# Antibody Fv variants against a DUF5659 domain-containing protein

The target was a DUF5659 domain-containing protein from the Parcubacteria group.

Target sequence: MTMNQNNKDFRTADLSLTAALCVSGFVVEEMERVSPTRSVFIFQNSAGLQEGVNAYWRGDLRVEPQAFFNQLKTLKARIYER

Starting Fv, numbered sequentially along each chain: VH: EVQLVQSGAEVKKPGSSVKVSCKASGGSFRSSIINWVRQAPGQGLEWMGGINLNVGLANYAQKFQGRVTITADESTSTAYMELSSLRSEDTAVYFCARTDLRNHTGFDIWGQGTMVTVSS VL: QSVLTQPPSASGTPGLRVTISCSGSSSNIDSRYVNWYQHLPGTAPKLLIHSNNERPSGVPDRFSGSKSGTSASLAISGLQSEDEADYYCAALEAISWSTVFGGGTKLTVL

Predicted structure:
């Protein structure tokens, strides 16, 4: 019974942001199809998540490049997994 | 619930290596960081490093960079910590501990510890 | 790289309140999340407080945490004999999941 469990998710359709967050130590809780051609990735709000999102948009987030590329491939495969 | 069970105590000679295992049960292995923390006799807790199992990436404390290797085998739900070039100062209890990647609630589940003794 | 300083020992009287401090710098405590662990020798450590002031399920509400500037604090009210243990603060850099522990405080209940 933490505040994070009861408050809200972080949702994004941005593949690059999602991959960067995964490499930074967060995990996609679930993926929702919002239309036949568009999917949304859902993270639980947790300590450090918003800081990661902010760092990404500032251009300050640093990620290991092979892990990032592999995450992009994995996320693309999940999108097309029908 | 989730449990972490570590391999048994080890006695090692200086200059050798030790590999400690940490088997997870009762939860999602991939949605975790497995951390390694040690405590030498009469000393405090010391973080050595951890592996993000979702992406297979390990990070290490600067003090241990180059001597420690942290790996995992998803098929057996087991993480490993290998410490090389052992010295008497490496005598300690070694713990594995989980961070849940979904909520980041610190090290919420701990293994029972593995005593590693380095003696000549 | 960063150092977290705790008093090496503390003591308290049953039923009263004790506070354990954790001092750092703007680059560790101020910019990071602070966790607290209880460690009874011979056992595994136990998480008491995460995210500066949150209690995991099963931790009594007489344990509380706070953070202000470069300092963090663990408070134990209604002190009990089983609270005699070592207590560690830890600073977490969530983006890199790196952690640094304080030196620990041995709490004696008199």
């Amino acid at each position: 019974m933490t505040m994070n469990q009861n408050n809200k998710d972080f949702r994004t359709a941005d593949l690059s942001l999602t991959a960067a967050l995964c490499v930074s130590g967060f995990v996609v809780e679930e993926m929702e199809r919002v239309s036949p051609t568009r999917s949304v990735f859902i993270f639980q709000n947790s300590a450090g998540l918003q800081e990661g999102v902010n760092a990404y948009w500032r251009g300050d987030l640093r990620v290991e490049p092979q892990a990032f590329f592999n995450q992009l491939k994995t996320l693309k495969a999940r999108i097309y997994e029908r | 619930e989730v449990q972490l069970v570590q391999s048994g105590a080890e006695v090692k000679k200086p200059g050798s290596s030790v590999k400690v295992s940490c088997k997870a049960s009762g939860g999602s292995f991939r949605s975790s960081i497995i951390n390694w923390v040690r405590q030498a006799p009469g000393q405090g807790l010391e973080w050595m490093g951890g592996i993000n199992l979702n992406v297979g990436l390990a990070n290490y404390a600067q003090k241990f960079q180059g001597r420690v290797t942290i790996t995992a085998d998803e098929s057996t739900s087991t993480a490993y910590m290998e410490l090389s070039s052992l010295r008497s100062e490496d005598t300690a209890v070694y713990f594995c501990a989980r961070t849940d990647l979904r909520n980041h609630t610190g090290f919420d589940i701990w293994g029972q510890g593995t005593m590693v003794t380095v003696s000549s | 790289q960063s150092v977290l300083t705790q008093p090496p020992s503390a003591s308290g009287t049953p039923g009263l309140r004790v506070t354990i401090s954790c001092s750092g710098s703007s680059s560790n405590i101020d910019s990071r999340y602070v966790n607290w662990y209880q460690h009874l020798p011979g056992t595994a450590p136990k998480l008491l407080i995460h995210s500066n002031n949150e209690r995991p399920s099963g931790v009594p509400d007489r344990f509380s945490g706070s953070k202000s500037g470069t300092s963090a604090s663990l408070a134990i009210s209604g002190l009990q004999s089983e609270d005699e243990a070592d207590y560690y603060c830890a600073a977490l850099e969530a983006i890199s999941w790196s952690t640094v522990f304080g030196g620990g405080t041995k709490l004696t209940v008199l």

All structures and binding effects described here were predicted by computation, and none was measured.

## Heavy-chain N52S

In CDR-H2, heavy-chain Asn52 formed a hydrogen bond to the backbone of Cys22, in a target helix. Replacing it with serine was predicted to diminish binding sharply relative to the starting design. The variant could not be placed reliably on the target. Serine is shorter than asparagine and probably could not reproduce the amide's bond.

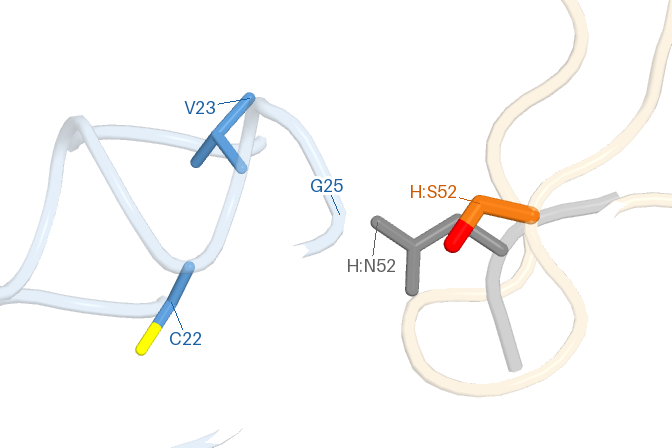
Heavy-chain N52S beside target Cys22, Val23 and Gly25, with the old side chain gray, the new one orange and target residues blue. Only one of the repeated predictions is pictured each time, with dashes for its possible hydrogen bonds; the description keeps to bonds found in a majority of the models.

## Heavy-chain L101A

Heavy-chain Leu101, in CDR-H3, lay against Gly25 and Val27 of a target loop. With alanine there, the variant scored level with the starting design, which remained the running best. Ala101 only grazed the loop, and some contacts with target residues 22–24 were lost. However, heavy-chain Asn52 and His104 settled against target Gly25, and heavy-chain Asn103 hydrogen-bonded to target Gln44, possibly offsetting those losses.

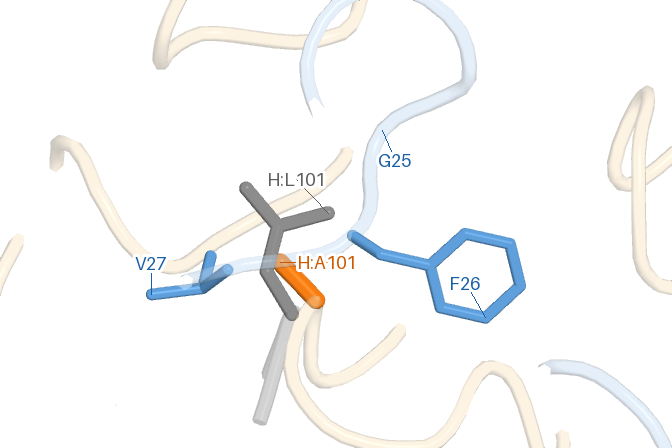
Heavy-chain L101A with target Gly25, Phe26 and Val27.

## Light-chain S51G

Light-chain Ser51, in CDR-L2, made marginal contact with target Ala47. Its replacement by glycine left predicted binding essentially unchanged and was not kept. Gly51 had no persistent contact with the target, so the serine had apparently contributed little.

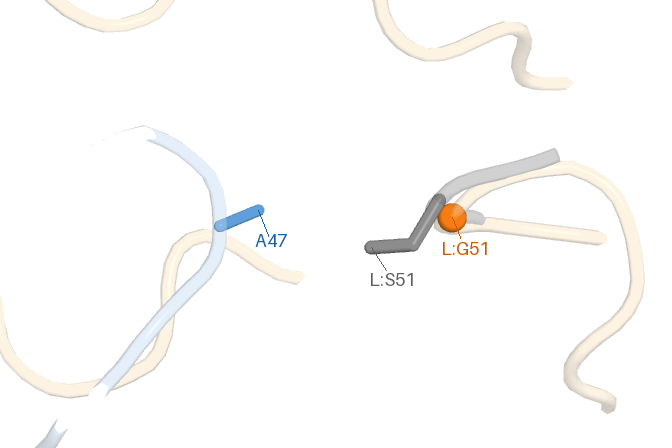
Light-chain S51G near target Ala47.

## Light-chain S96G

In CDR-L3, light-chain Ser96 brushed target Ser24. The glycine replacement was predicted to boost binding and became the running best. The backbone of Gly96 hydrogen-bonded to that of target Ser24, and light-chain Ala94 gained contact with target Glu51. Lacking a side chain, glycine permits close approach and unusual backbone angles, either of which may have allowed the new bond.

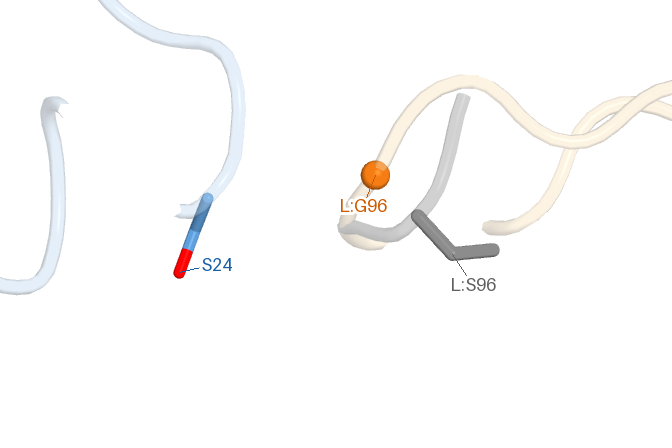
Light-chain S96G beside target Ser24.

## Heavy-chain L57N and L101A

This variant combined L57N in CDR-H2 with L101A in CDR-H3. Heavy-chain Leu57 had rested against target Glu64, and heavy-chain Leu101 against target Gly25 and Val27. The pair scored above the running best, and both replacements were carried forward.

Asn57 hydrogen-bonded to the backbone of target Val23, while Ala101 retained contact with target Val27. Heavy-chain Ile33 and His104 gained contact with target Gly25, and heavy-chain Val55 lost target Gln71. Because L101A had been neutral in the starting design, the new hydrogen bond was a plausible source of the gain, although L57N was not tested alone.

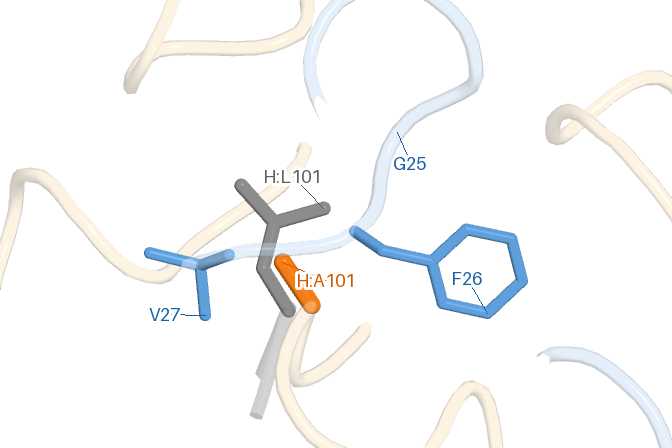
Heavy-chain L101A with target Gly25, Phe26 and Val27.

## Heavy-chain N52T

Threonine was substituted for heavy-chain Asn52, the hydrogen-bond partner of the target Cys22 backbone. This variant was a much poorer predicted binder than the running best. Thr52 touched target Gly25 but made no bond to Cys22, and the backbone bond between light-chain Gly96 and target Ser24 also disappeared. As with serine, a short hydroxyl side chain seemed unable to stand in for the amide.

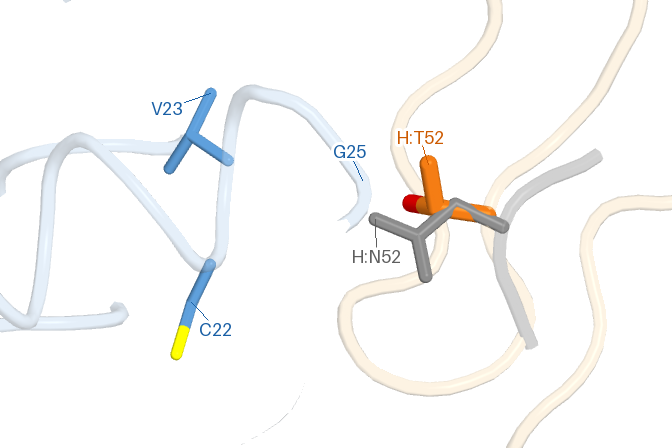
Heavy-chain N52T with target Cys22, Val23 and Gly25.

## Heavy-chain N52Q and light-chain Y33K

Heavy-chain Asn52, bonded to target Cys22, became glutamine, while light-chain Tyr33, which lay against target Ala47 from CDR-L1, became lysine. Together they scored far below the running best.

Gln52 kept the Cys22 bond and touched target Val23 and Gly25, whereas Lys33 only skimmed target Ala47 and Gly48. Heavy-chain Asn54 gained a bond to the target Phe26 backbone, but heavy-chain Asn57 and light-chain Gly96 both lost their hydrogen bonds, and light-chain Trp97 lost target Gly25. The longer amide may have displaced its neighbors, or the missing aromatic ring may have loosened the fit. The two effects could not be separated.

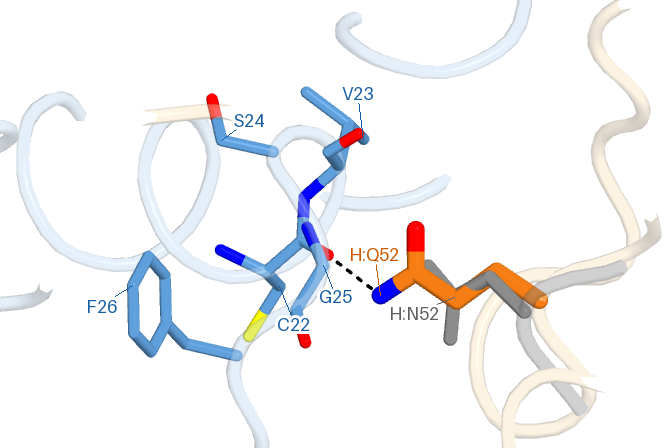
Heavy-chain N52Q with target Cys22, Val23, Ser24, Gly25 and Phe26.

## Heavy-chain N57A

Heavy-chain Asn57, which bonded to the target Val23 backbone, was changed to alanine. The replacement was predicted to diminish binding greatly, and no dependable binding arrangement emerged. Alanine offered neither the amide of asparagine nor the bulk of the original leucine, which probably left this part of CDR-H2 without a hold on the target.

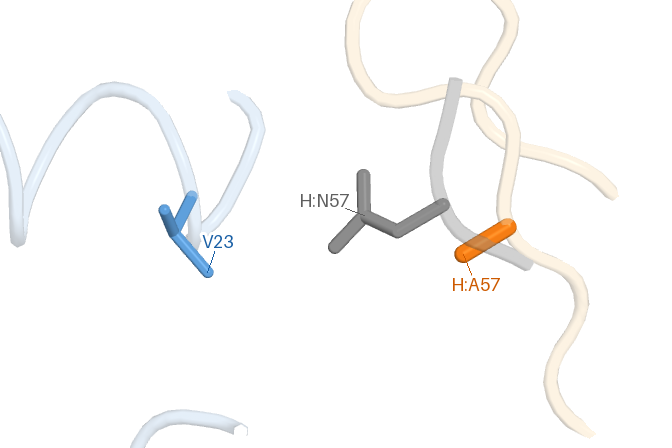
Heavy-chain N57A near target Val23.

## Light-chain E54I

Light-chain Glu54, in CDR-L2, had no consistent contact with the target. An isoleucine variant scored about the same as the running best and was not retained. Ile54 also stayed clear of the interface, which probably explained why exchanging a charge for a hydrophobic group mattered so little.

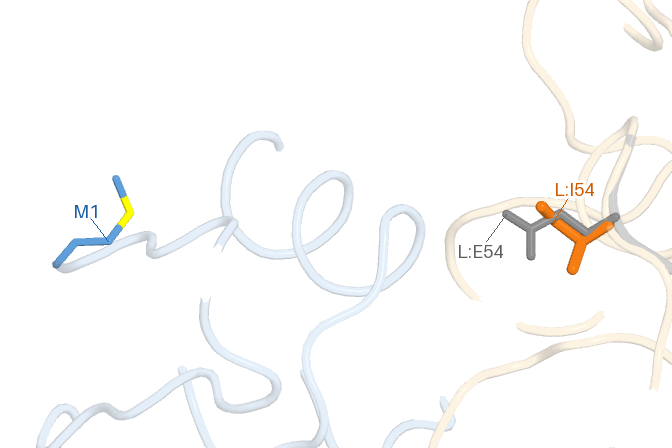
Light-chain E54I with target Met1.

## Heavy-chain R102K

From CDR-H3, heavy-chain Arg102 lay across target Val27 and the strand residues Glu29 and Gln44. Lysine made no appreciable difference to predicted binding, and arginine was kept. Lys102 reached the same target residues, although light-chain Ile95 lost contact with target Leu61. Either long, positively charged side chain appeared to suit this surface, with its nonpolar valine and acidic glutamate.

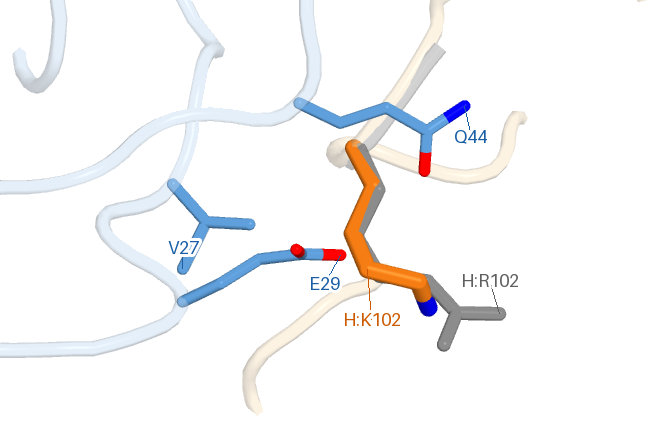
Heavy-chain R102K with target Val27, Glu29 and Gln44.

## Light-chain I95R

Light-chain Ile95, in CDR-L3, contacted Glu51 and Gly52 of a target helix, along with target Leu61. Arginine at this position gave a far poorer predicted binder than the running best. Arg95 lay instead against target Asp60, close to the like charge of target Arg62. The light-chain Gly96 backbone bond was lost, as were contacts from light-chain Trp97 to target Gly25 and from heavy-chain Ala101 to target Val27. The long side chain probably fitted the isoleucine site badly, with charge repulsion adding to the cost.

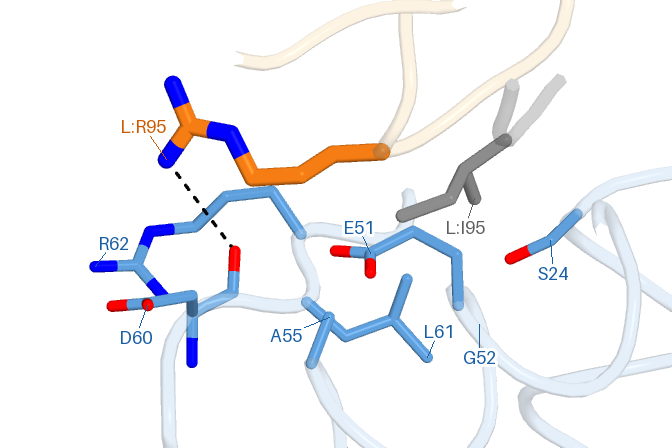
Light-chain I95R with target Ser24, Glu51, Gly52, Ala55, Asp60, Leu61 and Arg62.

## Light-chain T99S

Light-chain Thr99, also in CDR-L3, made no sustained contact with the target. The serine variant scored above the running best and took its place. Ser99 made no sustained contact either, so the contacts did not explain the gain. An indirect effect on loop shape was possible.

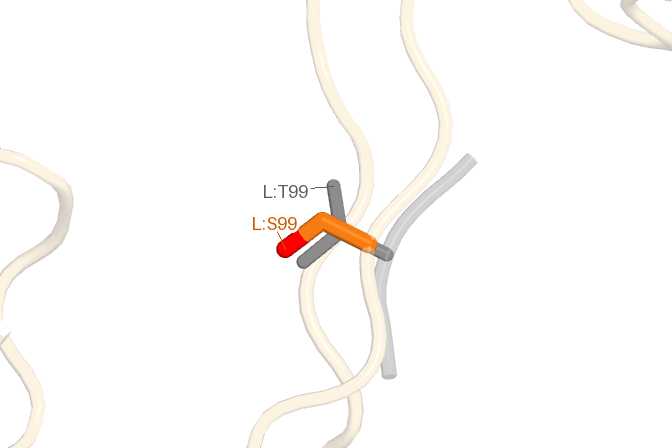
Light-chain T99S, with no target residue close enough to be drawn.

## Heavy-chain I33L

In CDR-H1, heavy-chain Ile33 sat against target Gly25. Exchanging it for leucine was predicted to diminish binding, so isoleucine stayed. Leu33 still touched Gly25, and heavy-chain Arg102 gained contact with target Gln44, leaving no evident cause for the decline. The branching of isoleucine close to the backbone may have fitted better.

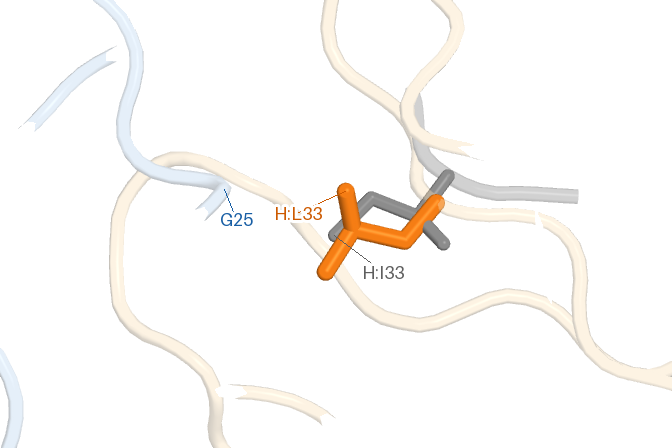
Heavy-chain I33L beside target Gly25.

## Light-chain I95F

Phenylalanine replaced light-chain Ile95, which in the running best touched target Glu51 and Gly52. The variant was a poorer predicted binder and was set aside. Phe95 kept those contacts and extended to target Ala55 and Leu61, but the bond between light-chain Gly96 and target Ser24 was lost. As with arginine, a larger side chain seemed to pull the adjacent backbone out of position, outweighing the added contact.

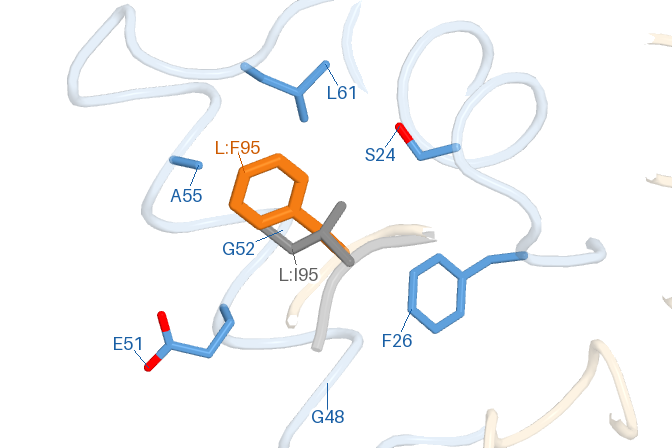
Light-chain I95F with target Ser24, Phe26, Gly48, Glu51, Gly52, Ala55 and Leu61.

## Heavy-chain R102W and light-chain A94N

Heavy-chain Arg102, which contacted target Val27 and Glu29, became tryptophan, and light-chain Ala94, which contacted target Glu51, became asparagine. This variant scored far below the running best, and its position on the target was uncertain. Tryptophan removed the charge and flexibility shared by arginine and lysine, while asparagine may have crowded CDR-L3. Neither replacement was tested alone, so neither could be singled out.

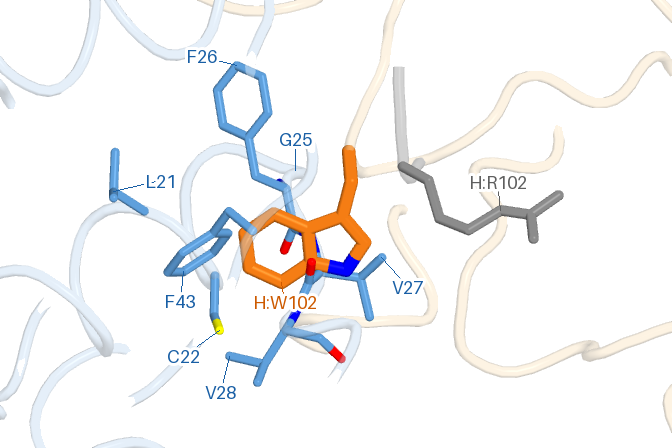
Heavy-chain R102W laid onto the earlier design's pose, with target Leu21, Cys22, Gly25, Phe26, Val27, Val28 and Phe43.

## Final design and target preferences

The best design overall carried heavy-chain L57N and L101A with light-chain S96G and T99S. It was a far better predicted binder than the starting Fv, with a confidently modelled interface.

Final sequence: VH: EVQLVQSGAEVKKPGSSVKVSCKASGGSFRSSIINWVRQAPGQGLEWMGGINLNVGNANYAQKFQGRVTITADESTSTAYMELSSLRSEDTAVYFCARTDARNHTGFDIWGQGTMVTVSS VL: QSVLTQPPSASGTPGLRVTISCSGSSSNIDSRYVNWYQHLPGTAPKLLIHSNNERPSGVPDRFSGSKSGTSASLAISGLQSEDEADYYCAALEAIGWSSVFGGGTKLTVL

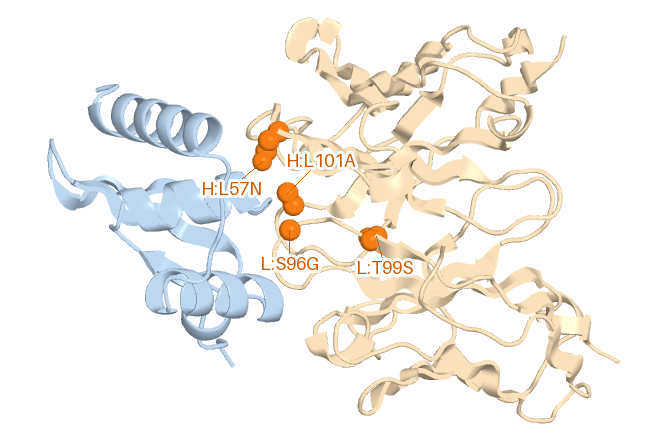
The final complex, with the target pale blue, the binder pale orange and side chains that differ from the start as orange spheres.

The predictions favored a binder that hydrogen-bonded to the exposed backbone of target residues 22–25, where a helix gives way to a loop. Heavy-chain Asn52 bonded to target Cys22, heavy-chain Asn57 to Val23, light-chain Gly96 to Ser24 and heavy-chain His104 to Gly25. Asparagine was the preferred side chain at heavy-chain 52 and 57, and glycine was preferred to serine at light-chain 96.

Around these bonds, the predictions favored isoleucine at heavy-chain 33 against target Gly25 and at light-chain 95 against target Glu51 and Gly52. Alanine sufficed at heavy-chain 101, and arginine or lysine suited heavy-chain 102 beside target Val27 and Glu29. Serine was favored at light-chain 99 for reasons that remained unclear. Heavy-chain Val55 and light-chain Tyr33, Ala94 and Trp97 also contacted the target but were never varied alone.

The predictions argued against short replacements for either asparagine, leucine at heavy-chain 33, and bulky or positively charged residues at light-chain 95. Added contact did not compensate when a bond to the target backbone was lost.